The target is the phage tail assembly chaperone-like domain-containing protein of Chromobacterium.

Target sequence: MPFYQDKSGAIHFLSDSDIDNGGEKYLPSNCTKITDAQAAAIQNPQPTSSQLAEKARLQRDNFLVATQWLVQRHRDQIEIGAATTLSADQFKELQTYRQALRDVPAQNGFPASITWPAVPACAQEVE

Starting nanobody, numbered sequentially like the target: QVQLVETGGGLVQAGGSLRLSCVASGGNFVVITMGWFRQAPGKERDFVAGINSLSGRTYYQDSVKGRFTISRDNAKNTVYLQMNSLKPEDTAVYYCKARAVSRDNPNEPYDVWGRGTLVTVSS

Backbone model:
């Protein structure tokens, strides 16, 4: 079933029945016949490097946002001399994780290939 | 404000299956956890299953382990509960719960509940 692309880039589709009934004469001038694969690629383009980077930064920021309260709780508990919910080692793991998140854009292969840091156990709620 | 909407409840025979869905929407938020609770007539609301949004780690009440599976589609802010080998004692209103933070105030996590969906398992 043929697809056509016009001068403006718009995609047109004619069924086999449309072709049999002379439907091609109703296409805009200067249409180019394209394959099904070409039509799919135009309608669903691969993301650019810039788009991949933007998505990755949003995902990284979501992880930072979701773990911020754990940092604040620990600091608040220390400030008032309370027993901390996280141990010093757990807090170090958390901050190491968060630094690795900040460093994601500096990875070799970013944004096409990303190694996401492992979520520390202390950032995984048990309930 | 984050809103949770459950779907997929209904009537099913013992031994059957249902799949519940819960979609979180609205506002500028990040989900920390999502999960399912249930309340049978005359009983307290009980935890069923939960999933951590960051790691995907799952948690189950002992009575549903091996029969229920929680999963999540992060792109859609959706959690699913696949319920297999259903028993009459699974009859309850199933509630979705999320713990989230607002991007405007990320130090104060909050809980949100859905309105619930009824699951009835007949003998």

All structures and binding outcomes here are computed predictions, and none comes from an experiment.

The first variant has glutamate in place of the binder's Leu54, asparagine in place of Tyr59 and isoleucine in place of Arg99, and is predicted to diminish binding sharply. The model finds no reliable pose, and the starting design remains the running best. In CDR2, Leu54 originally rests against the target's Phe63, Ala66 and Val119. A charge probably suits that nonpolar patch poorly, although the three mutations cannot be judged separately.

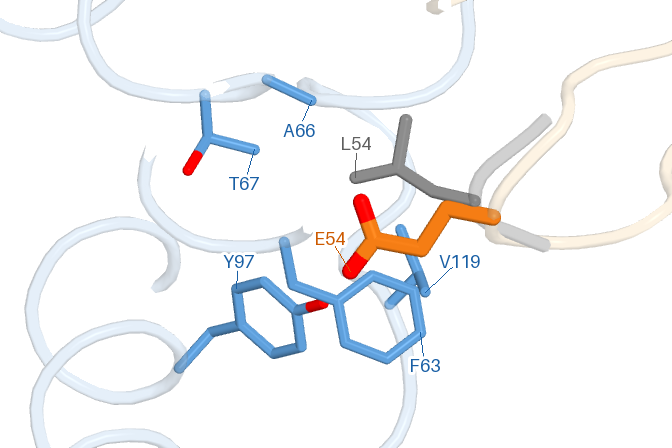
Glutamate in place of Leu54, overlaid on the earlier pose near target Phe63, Ala66 and Val119, with the old side chain gray, the new one orange and target residues blue. Each close-up shows one of several predicted models, with close polar atoms joined by dashes; the description keeps to bonds found in a majority of the models.

Aspartate in place of Val30, phenylalanine in place of Tyr59 and valine in place of Pro109 are together predicted to be very harmful, and are dropped. Again the binder cannot be placed with confidence. Val30 of CDR1 had lain against the target's helical Asn62, Val65 and Ala66, where burying a carboxylate could be costly, but the other mutations may share responsibility.

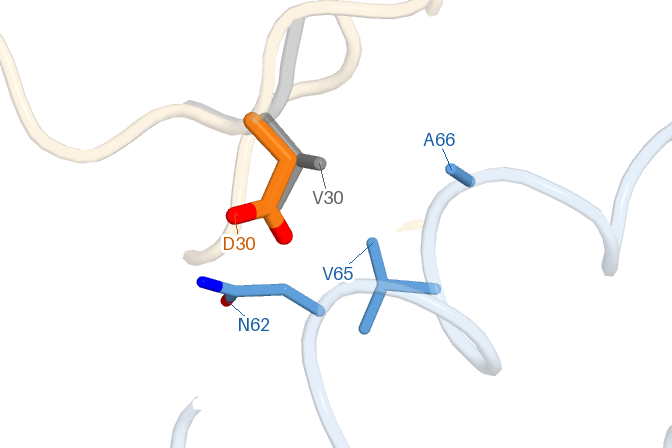
Aspartate in place of Val30, overlaid on the earlier pose near target Asn62, Val65 and Ala66.

With serine in place of Thr33, proline in place of Asn107 and arginine in place of Pro109, the variant is expected to reduce affinity greatly and is rejected. Ser33 touches the target's Val126, and Arg109 stays on the target's Trp69 but approaches its similarly charged Arg73. Pro107 adds target Gln68 to the existing contact with Gln72, while the binder's Pro106 loses Gln68, suggesting a shift in CDR3.

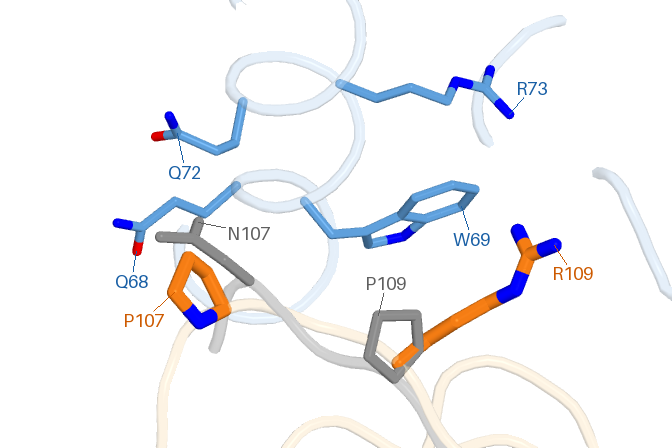
Proline in place of Asn107 and arginine in place of Pro109, with target Gln68, Trp69, Gln72 and Arg73.

Aspartate in place of Asn107 is predicted to be harmless, but brings no gain and is not retained. The similarly sized side chain still meets the target's Gln72, and the residue now hydrogen-bonds to Gln68. This polar stretch apparently accepts either an amide or an acid.

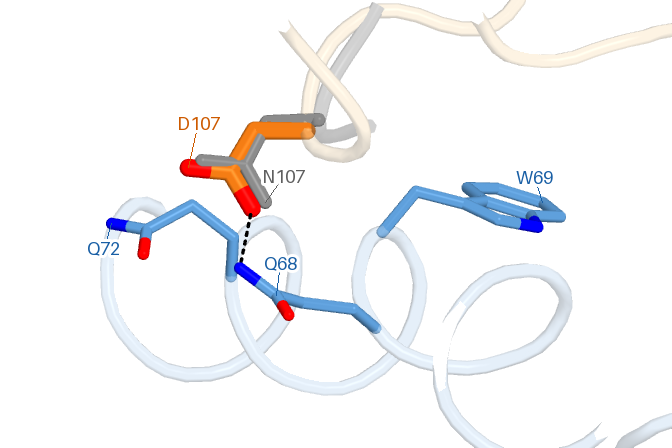
Aspartate in place of Asn107, beside target Gln68, Trp69 and Gln72.

On its own, arginine in place of Pro109 is predicted to boost binding, and this variant becomes the running best. Arginine preserves the contact with target Trp69 and forms a salt bridge with Glu125, which plausibly outweighs repulsion from Arg73. Elsewhere, the binder's Asn52 and Arg99 gain hydrogen bonds to the target backbone at Glu125 and Glu127, respectively, and its Val101 reaches Trp69. The earlier triple variant's loss therefore seems to involve its other mutations.

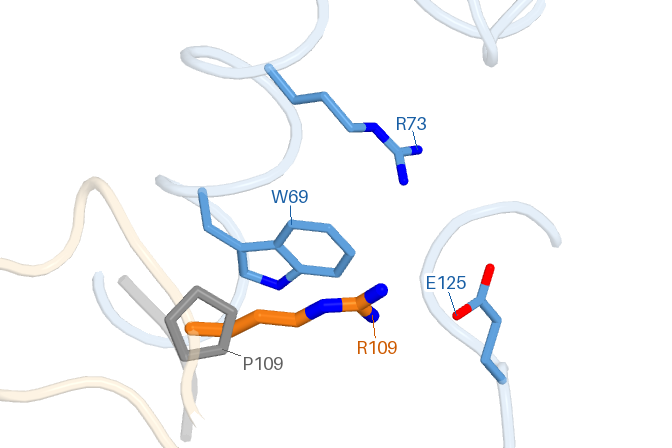
Arginine in place of Pro109, with target Trp69, Arg73 and Glu125.

Arginine in place of Asn52 is predicted to destabilize the complex severely, so asparagine stays. This CDR2 residue had hydrogen-bonded to the backbone of Ala123 and Glu125 in the target's C-terminal loop. Arginine bonds to the Gln124 backbone instead and extends to Val126. A short amide probably fits the original backbone sites in a way that a long side chain cannot.

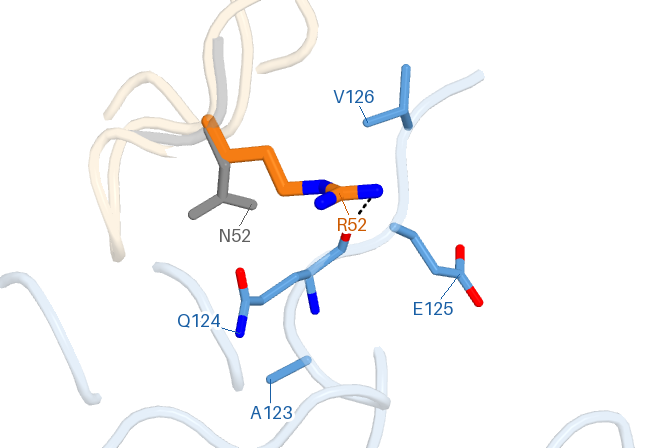
Arginine in place of Asn52, along target residues Ala123 to Val126.

Glutamate in place of Tyr59 is expected to enhance affinity and joins the running best. Both the old and new CDR2 side chains lean on the target's Val126, so the contacts leave the gain unexplained. An aromatic ring appears unnecessary here.

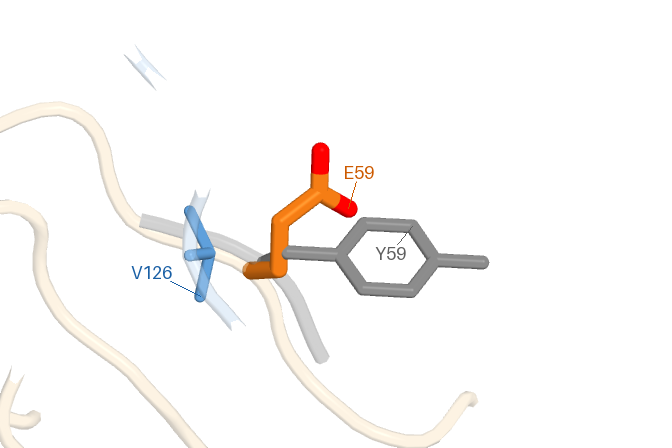
Glutamate in place of Tyr59, next to target Val126.

Lysine in place of Arg57 leaves predicted binding essentially unchanged, and arginine is kept. Lysine maintains the positive charge and the contact with target Val126, but gives up a hydrogen bond to the Gln124 backbone. That bond seems to contribute little.

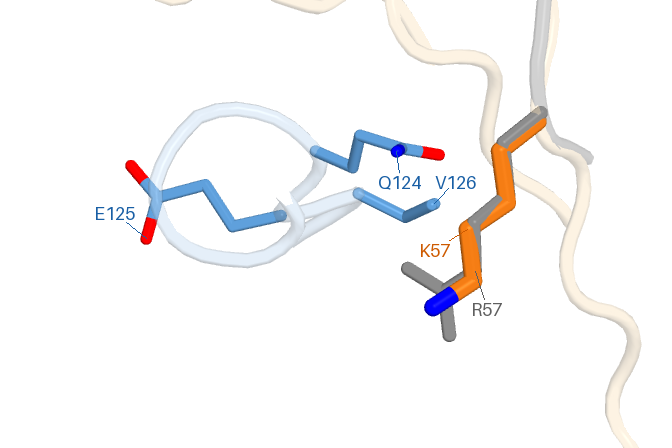
Lysine in place of Arg57, with target Gln124, Glu125 and Val126.

Tested alone, serine in place of Thr33 is predicted to be harmless, though no better, and is not adopted. Serine keeps threonine's contact with target Val126 and adds a hydrogen bond to its backbone. Meanwhile, the binder's Arg57 leaves Val126 and its Arg109 is no longer near target Arg73. With the serine and arginine mutations each tolerated separately, proline at binder position 107 is the likeliest cause of the third variant's loss, although the backgrounds differ.

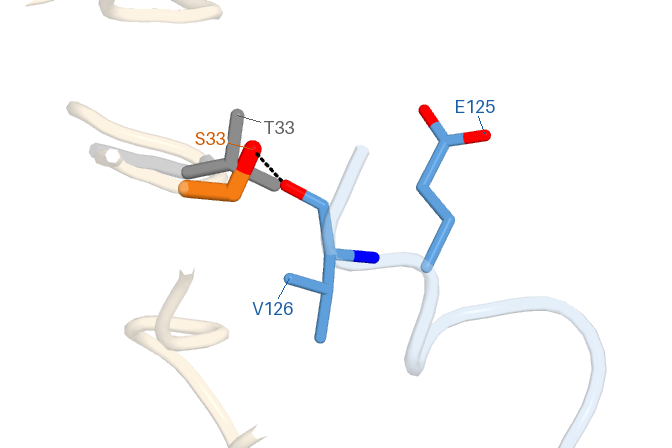
Serine in place of Thr33, beside target Glu125 and Val126.

A variant with tyrosine in place of Ile32, arginine in place of Ser102 and tryptophan in place of Arg109 is predicted to stabilize the complex, and all three mutations enter the running best. In CDR1, isoleucine had touched the target's Ala66 and Trp69. Tyrosine spans helix and loop, lying against Trp69, Leu70, Ala123 and Glu125 and hydrogen-bonding to Glu125 and the Ala123 backbone. A ring with a polar tip suits such mixed surroundings. Trp109 remains on target Trp69, without arginine's salt bridge or its repulsion, while Arg102 only grazes target Val65, where serine had no persistent contact. Tyrosine is an attractive explanation, but no variant isolates it.

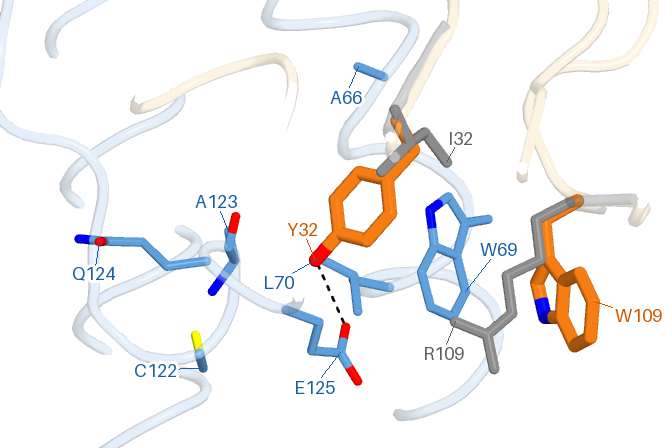
Tyrosine in place of Ile32 and tryptophan in place of Arg109, with target Ala66, Trp69, Leu70 and Cys122 to Glu125.

Phenylalanine in place of Asn52, lysine in place of Arg99 and leucine in place of Glu108 are expected to reduce affinity drastically and are discarded. No dependable pose emerges. The two CDR3 residues had only brushed the target, whereas phenylalanine's ring cannot reproduce the hydrogen bonds from Asn52 to the target backbone. Position 52 is thus the main suspect, though the others are not cleared.

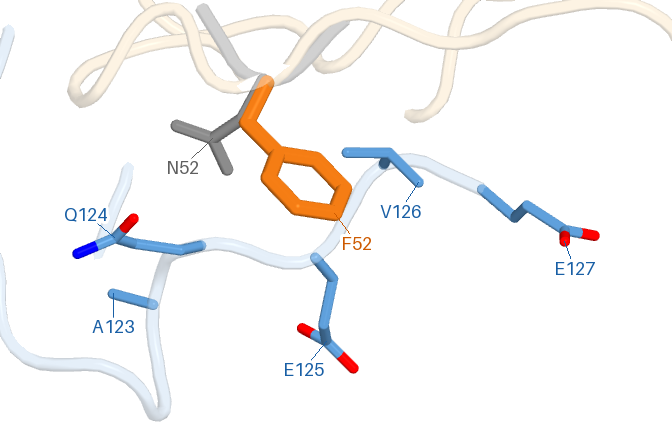
Phenylalanine in place of Asn52, overlaid on the earlier pose along target Ala123 to Glu127.

Arginine in place of Ser55 is predicted to be highly harmful, leaving the running best unchanged. Serine had nestled against the target's Val119 and Gln124, hydrogen-bonding to the latter. The variant has no convincing pose, perhaps because this part of CDR2 lacks room for a long, charged side chain.

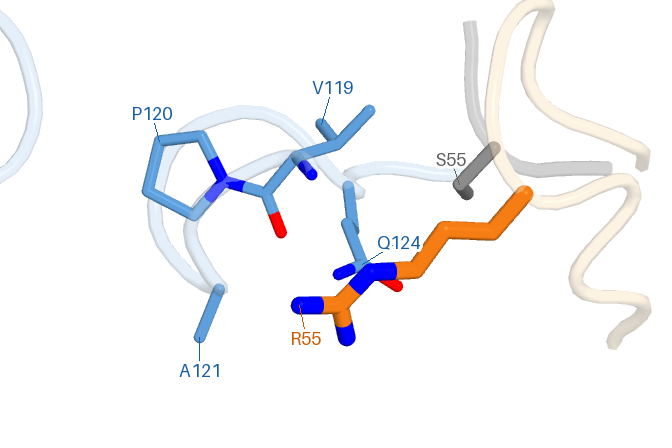
Arginine in place of Ser55, overlaid on the earlier pose near target Val119, Pro120, Ala121 and Gln124.

Tyrosine in place of Asn52 is predicted to diminish binding steeply and is set aside. The model cannot settle on a pose, even though tyrosine offers a hydroxyl for hydrogen bonding. Every replacement tried here is larger than asparagine, which suggests that the target's loop needs a compact polar partner.

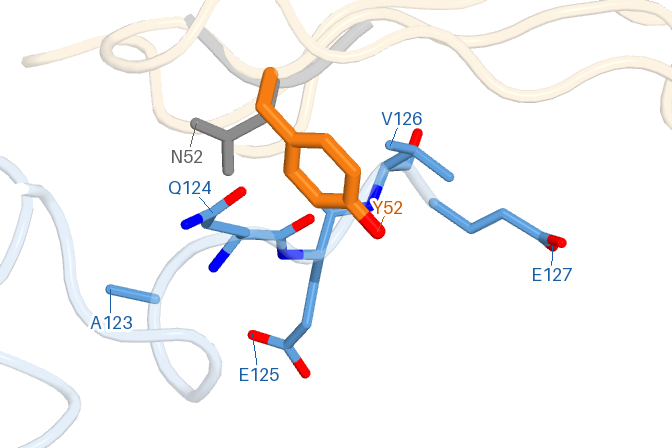
Tyrosine in place of Asn52, overlaid on the earlier pose along target Ala123 to Glu127.

Leucine in place of Arg103, isoleucine in place of Pro106 and valine in place of Trp109 make no appreciable difference to predicted affinity and are not carried forward. Position 103 trades a hydrogen bond to target Asn62 for contact with Val65. Ile106 touches target Val65 and Gln68 but lacks proline's backbone hydrogen bond with Trp69, which Val109 still contacts. The binder's Val30 also loses Asn62, while its Arg57 gains contact with Gln124. Nonpolar packing may offset the lost bonds, and a large ring at 109 appears dispensable.

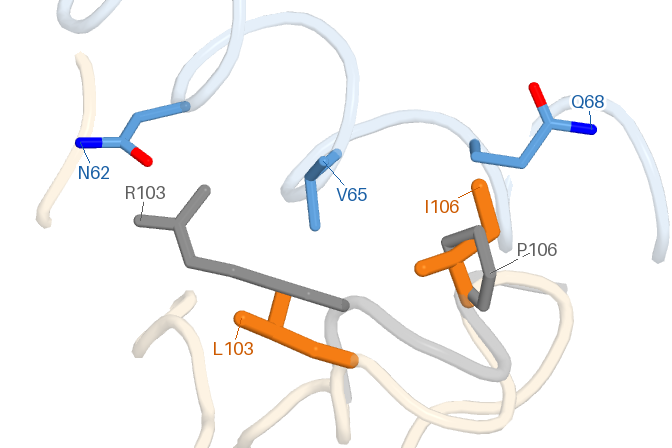
Leucine in place of Arg103 and isoleucine in place of Pro106, with target Asn62, Val65 and Gln68.

Aspartate in place of Tyr32, threonine in place of Leu54 and alanine in place of Arg102 are predicted to destabilize the complex profoundly, and are rejected. No trustworthy pose remains. Aspartate removes the ring from target Trp69 and Leu70 and could repel Glu125, while threonine offers less nonpolar surface to Phe63 and Val119. Either seems a likelier cause than losing the marginal Arg102 contact.

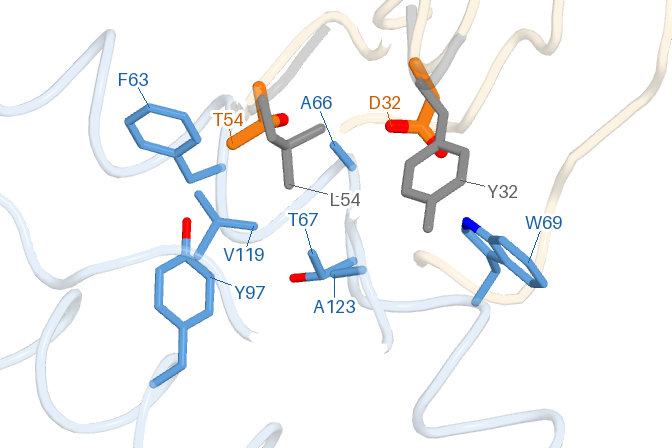
Aspartate in place of Tyr32 and threonine in place of Leu54, overlaid on the earlier pose near target Phe63, Ala66, Trp69, Val119 and Ala123.

The best design overall carries Tyr32, Glu59, Arg102 and Trp109. It has a confidently modelled interface and is expected to bind far better than the starting nanobody.

Final sequence: QVQLVETGGGLVQAGGSLRLSCVASGGNFVVYTMGWFRQAPGKERDFVAGINSLSGRTEYQDSVKGRFTISRDNAKNTVYLQMNSLKPEDTAVYYCKARAVRRDNPNEWYDVWGRGTLVTVSS

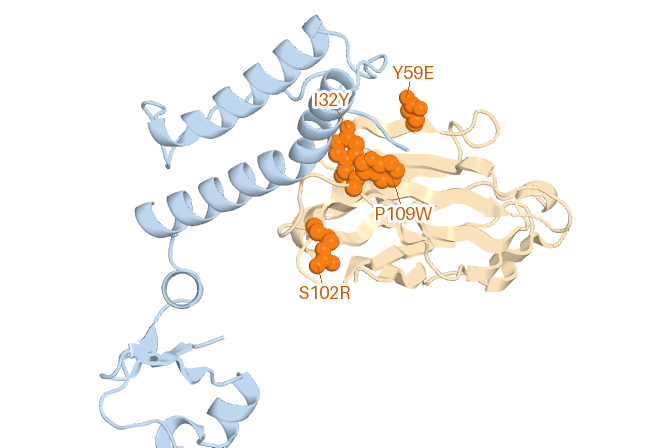
The final complex, with the target pale blue, the binder pale orange and side chains that differ from the start as orange spheres.

The predictions favor a binder that holds both the target's helical face around Trp69 and its C-terminal loop. For the loop, they favor compact polar side chains, asparagine at binder position 52 and serine at 55, and prefer glutamate to tyrosine at 59. Nonpolar Val30 and Leu54 cover the helix, and Tyr32 links it to the loop, although the evidence for these three comes from combined mutations. Position 109 contacts target Trp69 with varied side chains, and positions 33, 57, 103 and 106 tolerate the alternatives tried. The predictions argue most clearly against bulky residues at 52 and arginine at 55, and more tentatively against acids at 30, 32 or 54 and proline at 107.